# Fitting an antibody to a helix and its neighbouring strand

How do you grip a surface that mixes charges, greasy side chains and glycines with no side chain to hold? That is the problem at this site on an ABM domain-containing protein from an Actinomycetes bacterium. Our binder is an antibody Fv. Every structure and outcome here is computed, with nothing measured at the bench.

The target: MADGVSYASGNWLVTSGSEDEFVSRWTDFLQWTHENIAGFQEANLIRDVVDSRHFVSFARFDDDASQGAWRSADEWAQKMGACRELCDDFQGGQFTPAASV

The starting antibody: VH: EVQLVESGGVLVKPGGSLKLSCAASGFTFSKFKMSWVRQTPEKRLEWVATINKAGNIKYYTDDVKGRFTVSRDNARNNLFLQMSHLRSEDTGIYYCSRVGVFSQFEFWGRGTTLTVSS VL: DIQMTQSPTSLSVSVGETVTITCRISENTYSFVAWYQQKEGKSPQLLVYADNYLADGVPSRFSGSGSGTQYSLKINSLQSEDFGNYYCQHEYSNLFTFGGGTKVEIK

Here is the predicted structure of the unmutated complex.
């Protein structure tokens, strides 16, 4: 049901030279999310073709409550922090679906 | 043990210049963003400047843009704040702080006191 | 501009009471809130980061909570060493903002 679905999205500017390690840590974070957070559906990490240090992430959850459980999990700070450690900048947000085709 | 020691604060006349230093130890200095935070005589905390790990990206509160420059020497574990055109409202205790990955000021030095007065 | 409004400005409380300090951010930035304690004559010290995680060595009587635009620091069963000033802080787009502070004093 598209009206209940909740997204977390992030813009990541990775420190030069840390791009491969960042992808590894992000993948570890989202694999942990998949294994431990009921209501996690899917996540993608995409890379800017012009500035290869810039990545965008999307993580989809059943609803706001599922995303809240993720955010409140004991290991969340450790996993998220390990990713941000490799970044010069980050901007995140919460989103709901507006359209799909 | 993380330690941050600020120095260089003195009495300066308005319009004057001054450079503050912060000596860091007990951690790998080059792996962390660093900030200057000041405390006014009224006990308000005001962020002043932040510098990234490599030292090539710098951010300032609006009040100090064009007057203050933050810099770092990663080989010697030092953070600096070069100040010019000092004003009475720059008076306060200046703290050096290590910035955590969630944008928190994790560790603070003891502070160095700057007084800008005629 | 993002503003942080911290309340109350001061509290007069007795040992053993429970204290709640609130901080409102003028809009939801999806940013993280931190809380600091400053005892008289000392530097600030981190208590809470990322909204609700305790810094190392901070007693469990402290807790952070909140989301969106409203955040709180709670001190359960306040002790004599807890008197001092408390500040919230957040960051958005590499600009850092502190709340105005809350003085917690004995009475």
């Amino acid at each position: 049901m598209a009206d209940g679905v909740s997204y977390a999205s992030g813009n990541w500017l990775v420190t030069s030279g840390s791009e491969d390690e960042f992808v590894s840590r992000w993948t570890d974070f989202l694999q942990w999310t998949h294994e431990n957070i009921a209501g996690f559906q899917e996540a993608n990490l995409i890379r800017d073709v012009v500035d290869s240090r810039h990545f965008v992430s999307f993580a989809r959850f059943d609803d706001d409550a599922s995303q809240g459980a993720w955010r409140s999990a004991d290991e969340w700070a450790q996993k998220m922090g390990a990713c941000r450690e490799l970044c010069d900048d980050f901007q995140g947000g919460q989103f709901t679906p507006a359209a799909s085709v | 043990e993380v330690q941050l020691v600020e120095s260089g604060g003195v009495l300066v006349k308005p319009g004057g210049s001054l450079k503050l230093s912060c000596a860091a130890s007990g951690f790998t200095f080059s792996k962390f963003k660093m900030s200057w935070v000041r405390q006014t005589p009224e006990k308000r905390l005001e962020w002043v400047a932040t510098i990234n790990k490599a030292g090539n990206i710098k951010y300032y509160t609006d009040d100090v843009k064009g007057r203050f420059t933050v810099s770092r020497d990663n080989a010697r574990n030092n953070l600096f704040l070069q100040m010019s055109h000092l004003r009475s409202e720059d008076t306060g205790i200046y703290y050096c702080s290590r910035v955590g990955v969630f944008s928190q000021f994790e560790f603070w030095g003891r502070g160095t006191t700057l007084t800008v007065s005629s | 501009d993002i503003q942080m409004t911290q309340s109350p400005t001061s509290l007069s409380v007795s040992v053993g009471e429970t204290v709640t300090i609130t901080c409102r951010i003028s809009e939801n930035t999806y940013s993280f809130v931190a809380w600091y304690q400053q005892k008289e004559g000392k530097s600030p010290q981190l208590l809470v980061y990322a909204d609700n995680y305790l810094a190392d060595g901070v007693p469990s009587r402290f807790s952070g909570s909140g989301s969106g635009t409203q955040y709180s620091l709670k001190i359960n069963s306040l002790q004599s060493e807890d008197f001092g000033n408390y500040y919230c802080q957040h960051e958005y787009s590499n600009l850092f903002t502190f709340g105005g502070g809350t003085k917690v004093e004995i009475k």

Numbering runs sequentially along each chain. Antibody residues are marked heavy-chain or light-chain; all others are the target's. Each step modifies the template, the best design so far.

## Light-chain Ser93 to Ala

We begin by removing the hydroxyl of light-chain Ser93, a residue that hydrogen-bonds to Gln91. Computed binding holds level, and the template stays. Alanine only grazes Gln91, so that bond probably contributes little.

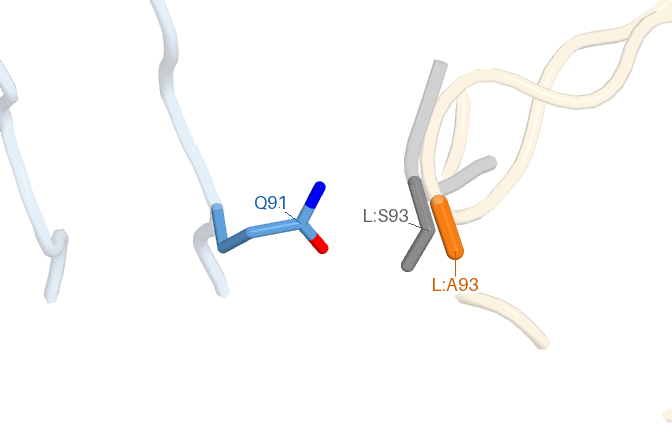
Light-chain Ser93 to Ala beside Gln91, with the old side chain gray, the new one orange and the target blue. Only one of the repeated predictions is pictured each time, with dashes for its possible hydrogen bonds; the description keeps to bonds found in a majority of the models.

## Heavy-chain Phe102 to Asp; light-chain Tyr30 to Phe and Phe32 to Leu

Heavy-chain Phe102 rests on Trp76, Ala77, Met80 and Gly81. Light-chain Tyr30 covers Gly93 and Gln94, while light-chain Phe32 meets Arg71 and Trp76.

The variant is a far poorer predicted binder and is dropped. It cannot be placed reliably on the target. Charge against a nonpolar patch is a plausible cause, though the substitutions cannot be separated.

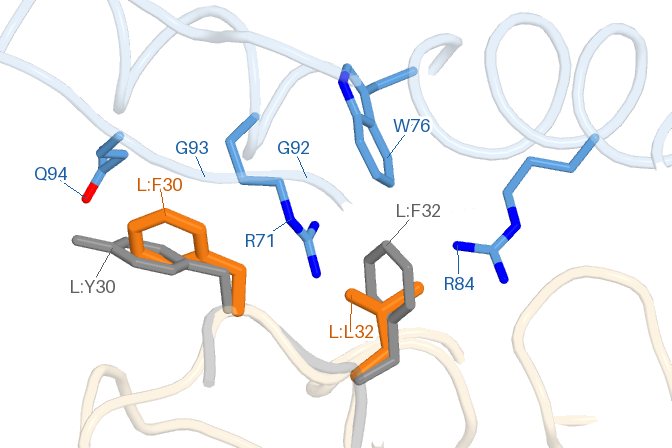
Light-chain Tyr30 to Phe and Phe32 to Leu, overlaid on the template's pose near Arg71, Trp76 and Gln94.

## Light-chain Tyr30 to Gln and Tyr53 to Leu

The first tyrosine lies along Gly93 and Gln94; the second touches Ala77 and hydrogen-bonds to the backbone of Arg71 and Ala73.

Computed binding barely moves, so we keep the template. Glutamine preserves the packing and bonds to Gln94's backbone, while leucine just brushes Ala77. Gains and losses may cancel.

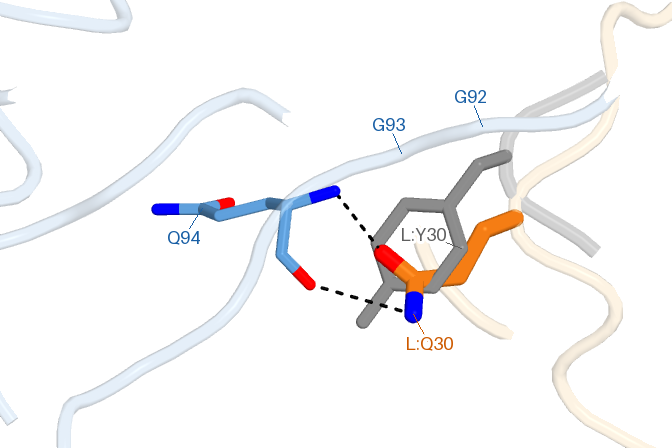
Light-chain Tyr30 to Gln beside Gly92, Gly93 and Gln94.

## Heavy-chain Lys53 to Gly; light-chain Tyr30 to Ile and Tyr53 to Arg

The same tyrosines change, now with heavy-chain Lys53, which hydrogen-bonds to Thr15 and Glu85's backbone. The modelled interface deteriorates, and the template stands.

Isoleucine lies along the strand and arginine retains the Ala73 bond, but glycine makes no lasting contact. Losing the lysine's bonds may be part of the cost.

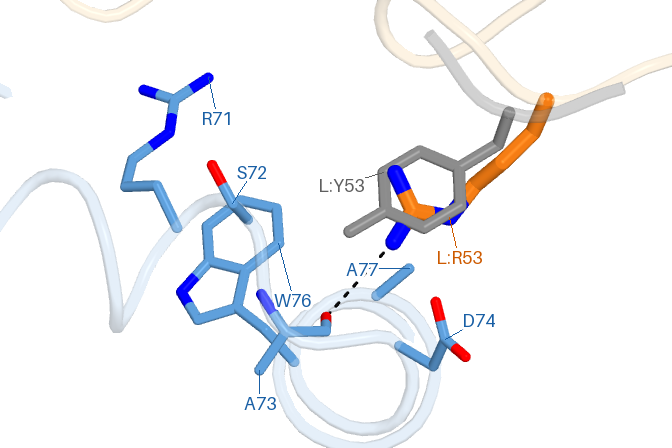
Light-chain Tyr53 to Arg near Arg71, Ala73 and Ala77.

## Heavy-chain Phe102 to Leu; light-chain Ser93 to Pro

Here we replace the ring spanning Trp76 to Gly81 and the serine bonded to Gln91. Computed binding is about the same, and neither substitution is kept.

Leucine reaches only Ala77 and Met80, proline leans on Gln91, and hydrogen bonds to Arg84 and Asp89 appear elsewhere. A smaller hydrophobe seems tolerable in this company.

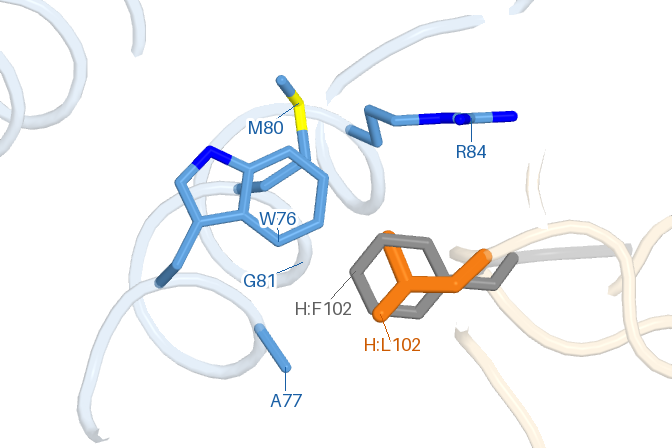
Heavy-chain Phe102 to Leu near Trp76, Ala77 and Met80.

## Heavy-chain Lys53 to His and Phe102 to Glu; light-chain Tyr53 to Ile

The lysine holds Thr15 and Glu85, the phenylalanine covers the nonpolar patch, and the tyrosine bonds to Arg71 and Ala73.

Computed binding goes down sharply, and we discard the variant. No trustworthy pose emerges, but an acid at heavy-chain 102 is again a suspect.

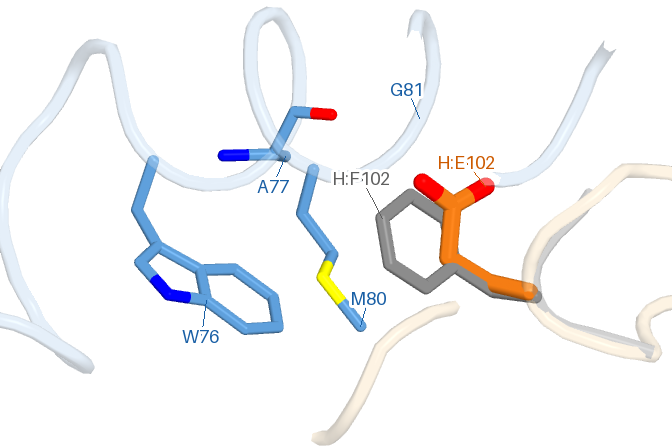
Heavy-chain Phe102 to Glu, overlaid on the template's pose near Trp76 and Met80.

## Heavy-chain Asn52 to Asp; light-chain Phe32 to Glu

Heavy-chain Asn52 scarcely reaches Asp88, and light-chain Phe32 sits against Arg71 and Trp76. With both turned into acids, we have a better predicted binder, which becomes the template.

The aspartate finds no steady partner, but the glutamate forms a salt bridge with Arg84. Light-chain Tyr30 also gains bonds to Gln67 and Arg71, although other bonds to Arg71 disappear. Matching the arginine's charge is an attractive explanation, but neither substitution is tested alone.

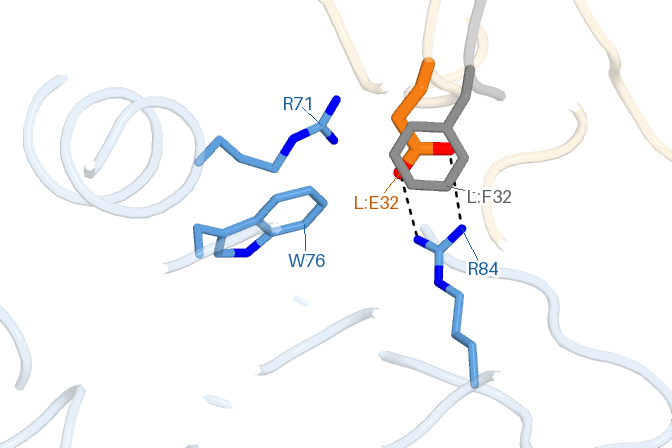
Light-chain Phe32 to Glu among Arg71, Trp76 and Arg84.

## Heavy-chain Val101 to Ile; light-chain Asp51 to Ser

The valine contacts Gly81, Arg84 and Glu85, and the aspartate forms a salt bridge with Arg71. The modelled interface deteriorates badly, leaving the template unchanged.

Isoleucine keeps valine's contacts, whereas serine lets go of Arg71 and light-chain Tyr30 loses its new bonds. That suggests the missing acid is the larger problem.

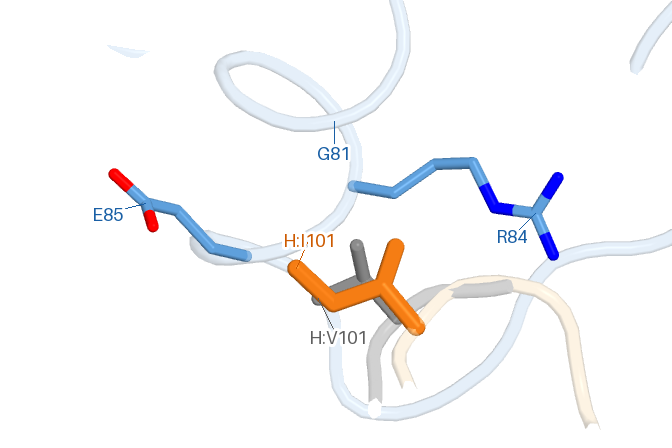
Heavy-chain Val101 to Ile beside Gly81, Arg84 and Glu85.

## Heavy-chain Phe102 to Tyr; light-chain Asn52 to Thr

The phenylalanine now touches Arg84 as well as its nonpolar patch; the asparagine skims Ser72. Computed binding goes down, so the pair is dropped.

Tyrosine keeps the packing and adds bonds to the backbone of Ala77 and Gly81. However, threonine loses touch with the target, and heavy-chain Val101 leaves Gly81. Accommodating the hydroxyl may cost more than its bonds repay.

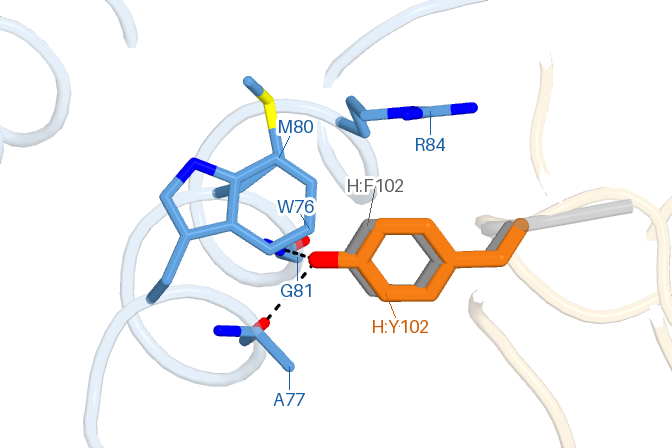
Heavy-chain Phe102 to Tyr near Ala77, Met80 and Gly81.

## Light-chain Tyr30 to Arg

This tyrosine lies against Gln67, Gly93 and Gln94, bonding to Gln67 and, through its backbone, Arg71. With arginine, the modelled interface improves, and we have a new template.

Arginine itself contacts only Gly93, but light-chain Ala50, Asn52 and Tyr53 all gain hydrogen bonds to Arg71. The benefit may be indirect, letting the neighbouring loop settle.

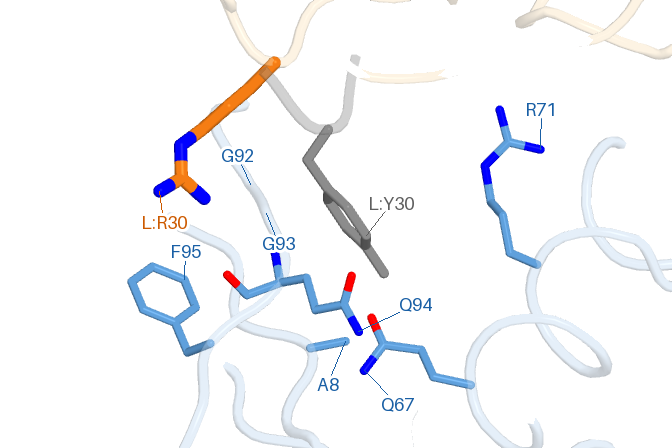
Light-chain Tyr30 to Arg near Gln67, Arg71 and Gly93.

## Light-chain Asn52 to Val, Tyr53 to His and Asn94 to His

Light-chain Asn52 bonds to Arg71. Light-chain Tyr53 bonds to the backbone of Arg71 and Ala73 and touches Trp76 and Ala77, while light-chain Asn94 has no regular partner.

Computed binding goes up, and all three enter the template. Valine rests on Ser72. Light-chain His53 keeps the Arg71 bond and fits against Ser72, Trp76 and Ala77; the other histidine hardly reaches Asp89. Light-chain Arg30 shifts to Phe95. Closer packing around Ser72 may explain the joint gain.

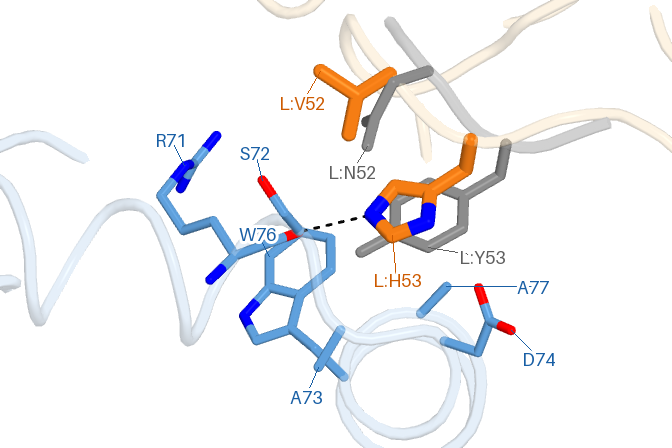
Light-chain Tyr53 to His and Asn52 to Val near Arg71, Ser72 and Trp76.

## Heavy-chain Phe102 to Trp

Now we change only the ring touching Trp76, Ala77, Met80, Gly81 and Arg84. The result is a much poorer predicted binder, which we set aside.

Tryptophan touches the same residues, so the contacts do not explain the drop. Perhaps it is too bulky.

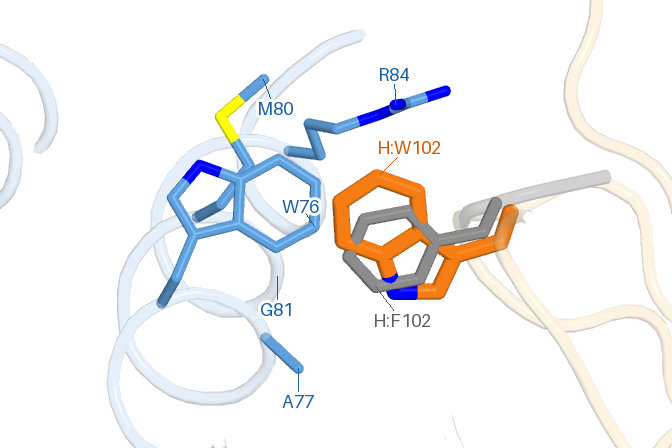
Heavy-chain Phe102 to Trp against Trp76, Met80 and Arg84.

## Heavy-chain Val101 to Tyr

Next door, valine sits on Gly81, Arg84 and Glu85. Tyrosine leaves computed binding essentially unchanged and is not adopted.

It keeps those contacts and bonds through its backbone to Arg84, while heavy-chain Lys31 pairs with Glu85. This position apparently has room to spare.

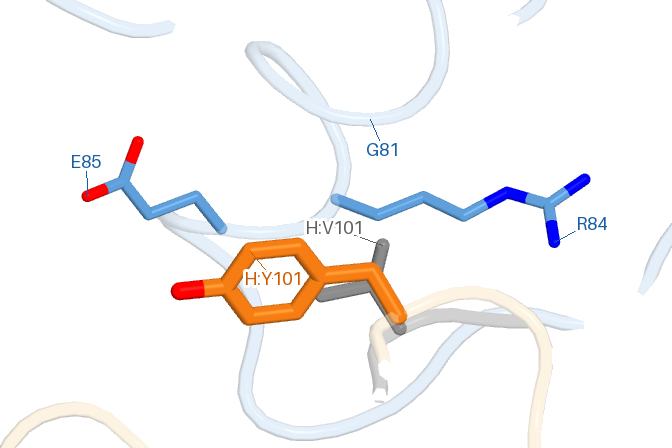
Heavy-chain Val101 to Tyr beside Gly81, Arg84 and Glu85.

## Heavy-chain Phe102 to Ile; light-chain Arg30 to Tyr

The phenylalanine covers the helix, and the arginine touches Phe95. Replacing them gives a poorer predicted binder, so the template holds.

Isoleucine misses Arg84. The restored tyrosine regains Gln67 and Arg71, while light-chain His53 loses Arg71, Ser72 and Trp76. That fits the idea that light-chain 30 influences the neighbouring loop, though isoleucine may share the blame.

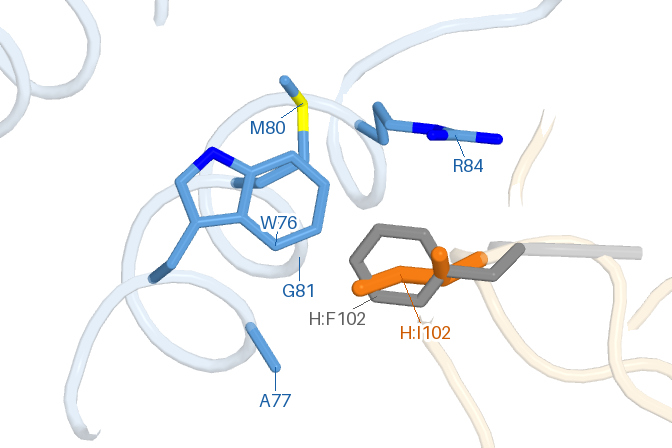
Heavy-chain Phe102 to Ile near Trp76, Met80 and Arg84.

## Heavy-chain Phe102 to Ile; light-chain Asp51 to Gly and Val52 to Arg

Along with the ring on the helix, we replace an aspartate that now only grazes Arg71 and a valine resting on Ser72. The modelled interface deteriorates severely, and nothing is kept.

Arginine bonds to Ser72, but isoleucine retains only Gly81, glycine has no stable contact, and light-chain Glu32 loses its Arg84 bridge. Weaker packing and a more positive loop may both hurt.

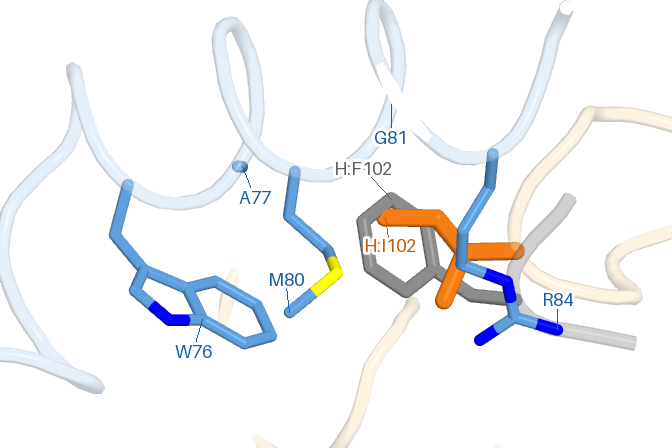
Heavy-chain Phe102 to Ile near Ala77, Met80 and Gly81.

## Light-chain Tyr49 to Trp and Val52 to Arg

The framework tyrosine touches Ala77, and the valine touches Ser72. Computed binding goes down, and the template remains.

Both replacements keep those partners, but light-chain His53 slips off Ser72 and Trp76. The larger neighbours may crowd it.

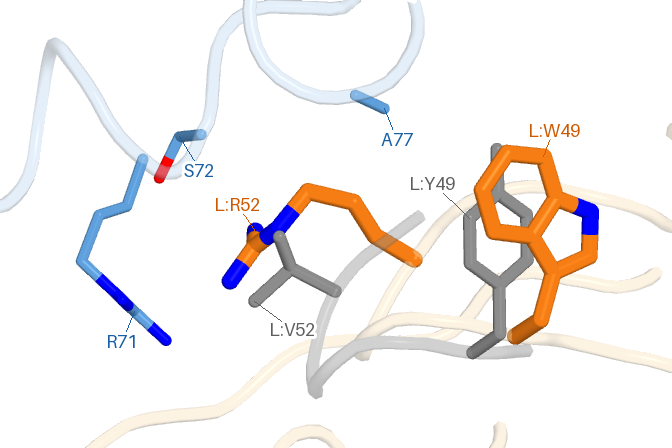
Light-chain Val52 to Arg and Tyr49 to Trp near Arg71, Ser72 and Ala77.

## What this target wants

The best design carries heavy-chain Asn52 to Asp and light-chain Tyr30 to Arg, Phe32 to Glu, Asn52 to Val, Tyr53 to His and Asn94 to His. It is a far better predicted binder than the start, with a confidently modelled interface.

Its sequence: VH: EVQLVESGGVLVKPGGSLKLSCAASGFTFSKFKMSWVRQTPEKRLEWVATIDKAGNIKYYTDDVKGRFTVSRDNARNNLFLQMSHLRSEDTGIYYCSRVGVFSQFEFWGRGTTLTVSS VL: DIQMTQSPTSLSVSVGETVTITCRISENTRSEVAWYQQKEGKSPQLLVYADVHLADGVPSRFSGSGSGTQYSLKINSLQSEDFGNYYCQHEYSHLFTFGGGTKVEIK

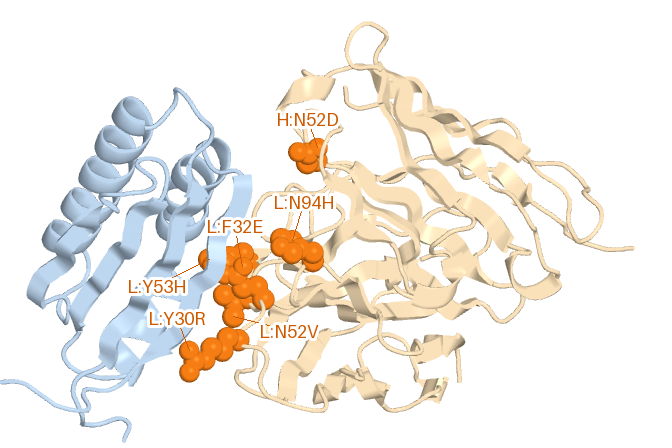
The final complex, with the target pale blue, the antibody pale orange and substituted side chains as orange spheres.

The predictions favor a moderately sized hydrophobe at heavy-chain 102, covering Trp76, Ala77, Met80 and Gly81. Nothing tried beats phenylalanine, although leucine is tolerated in one pairing. Heavy-chain 101 extends that packing and accepts valine or tyrosine.

On the light chain, they favor glutamate at 32, which ends up bridging Arg71 and Arg84, along with arginine at 30 and the original aspartate at 51. Valine at 52 and histidine at 53 appear to suit the surface around Ser72, with tyrosine at 49 on Ala77.

The clearest thing to avoid is tryptophan at heavy-chain 102. Combined substitutions also argue against acids, tyrosine or isoleucine there, against removing light-chain Asp51, and against bulky neighbours for light-chain His53. Extra hydrogen bonds alone do not ensure better predicted binding.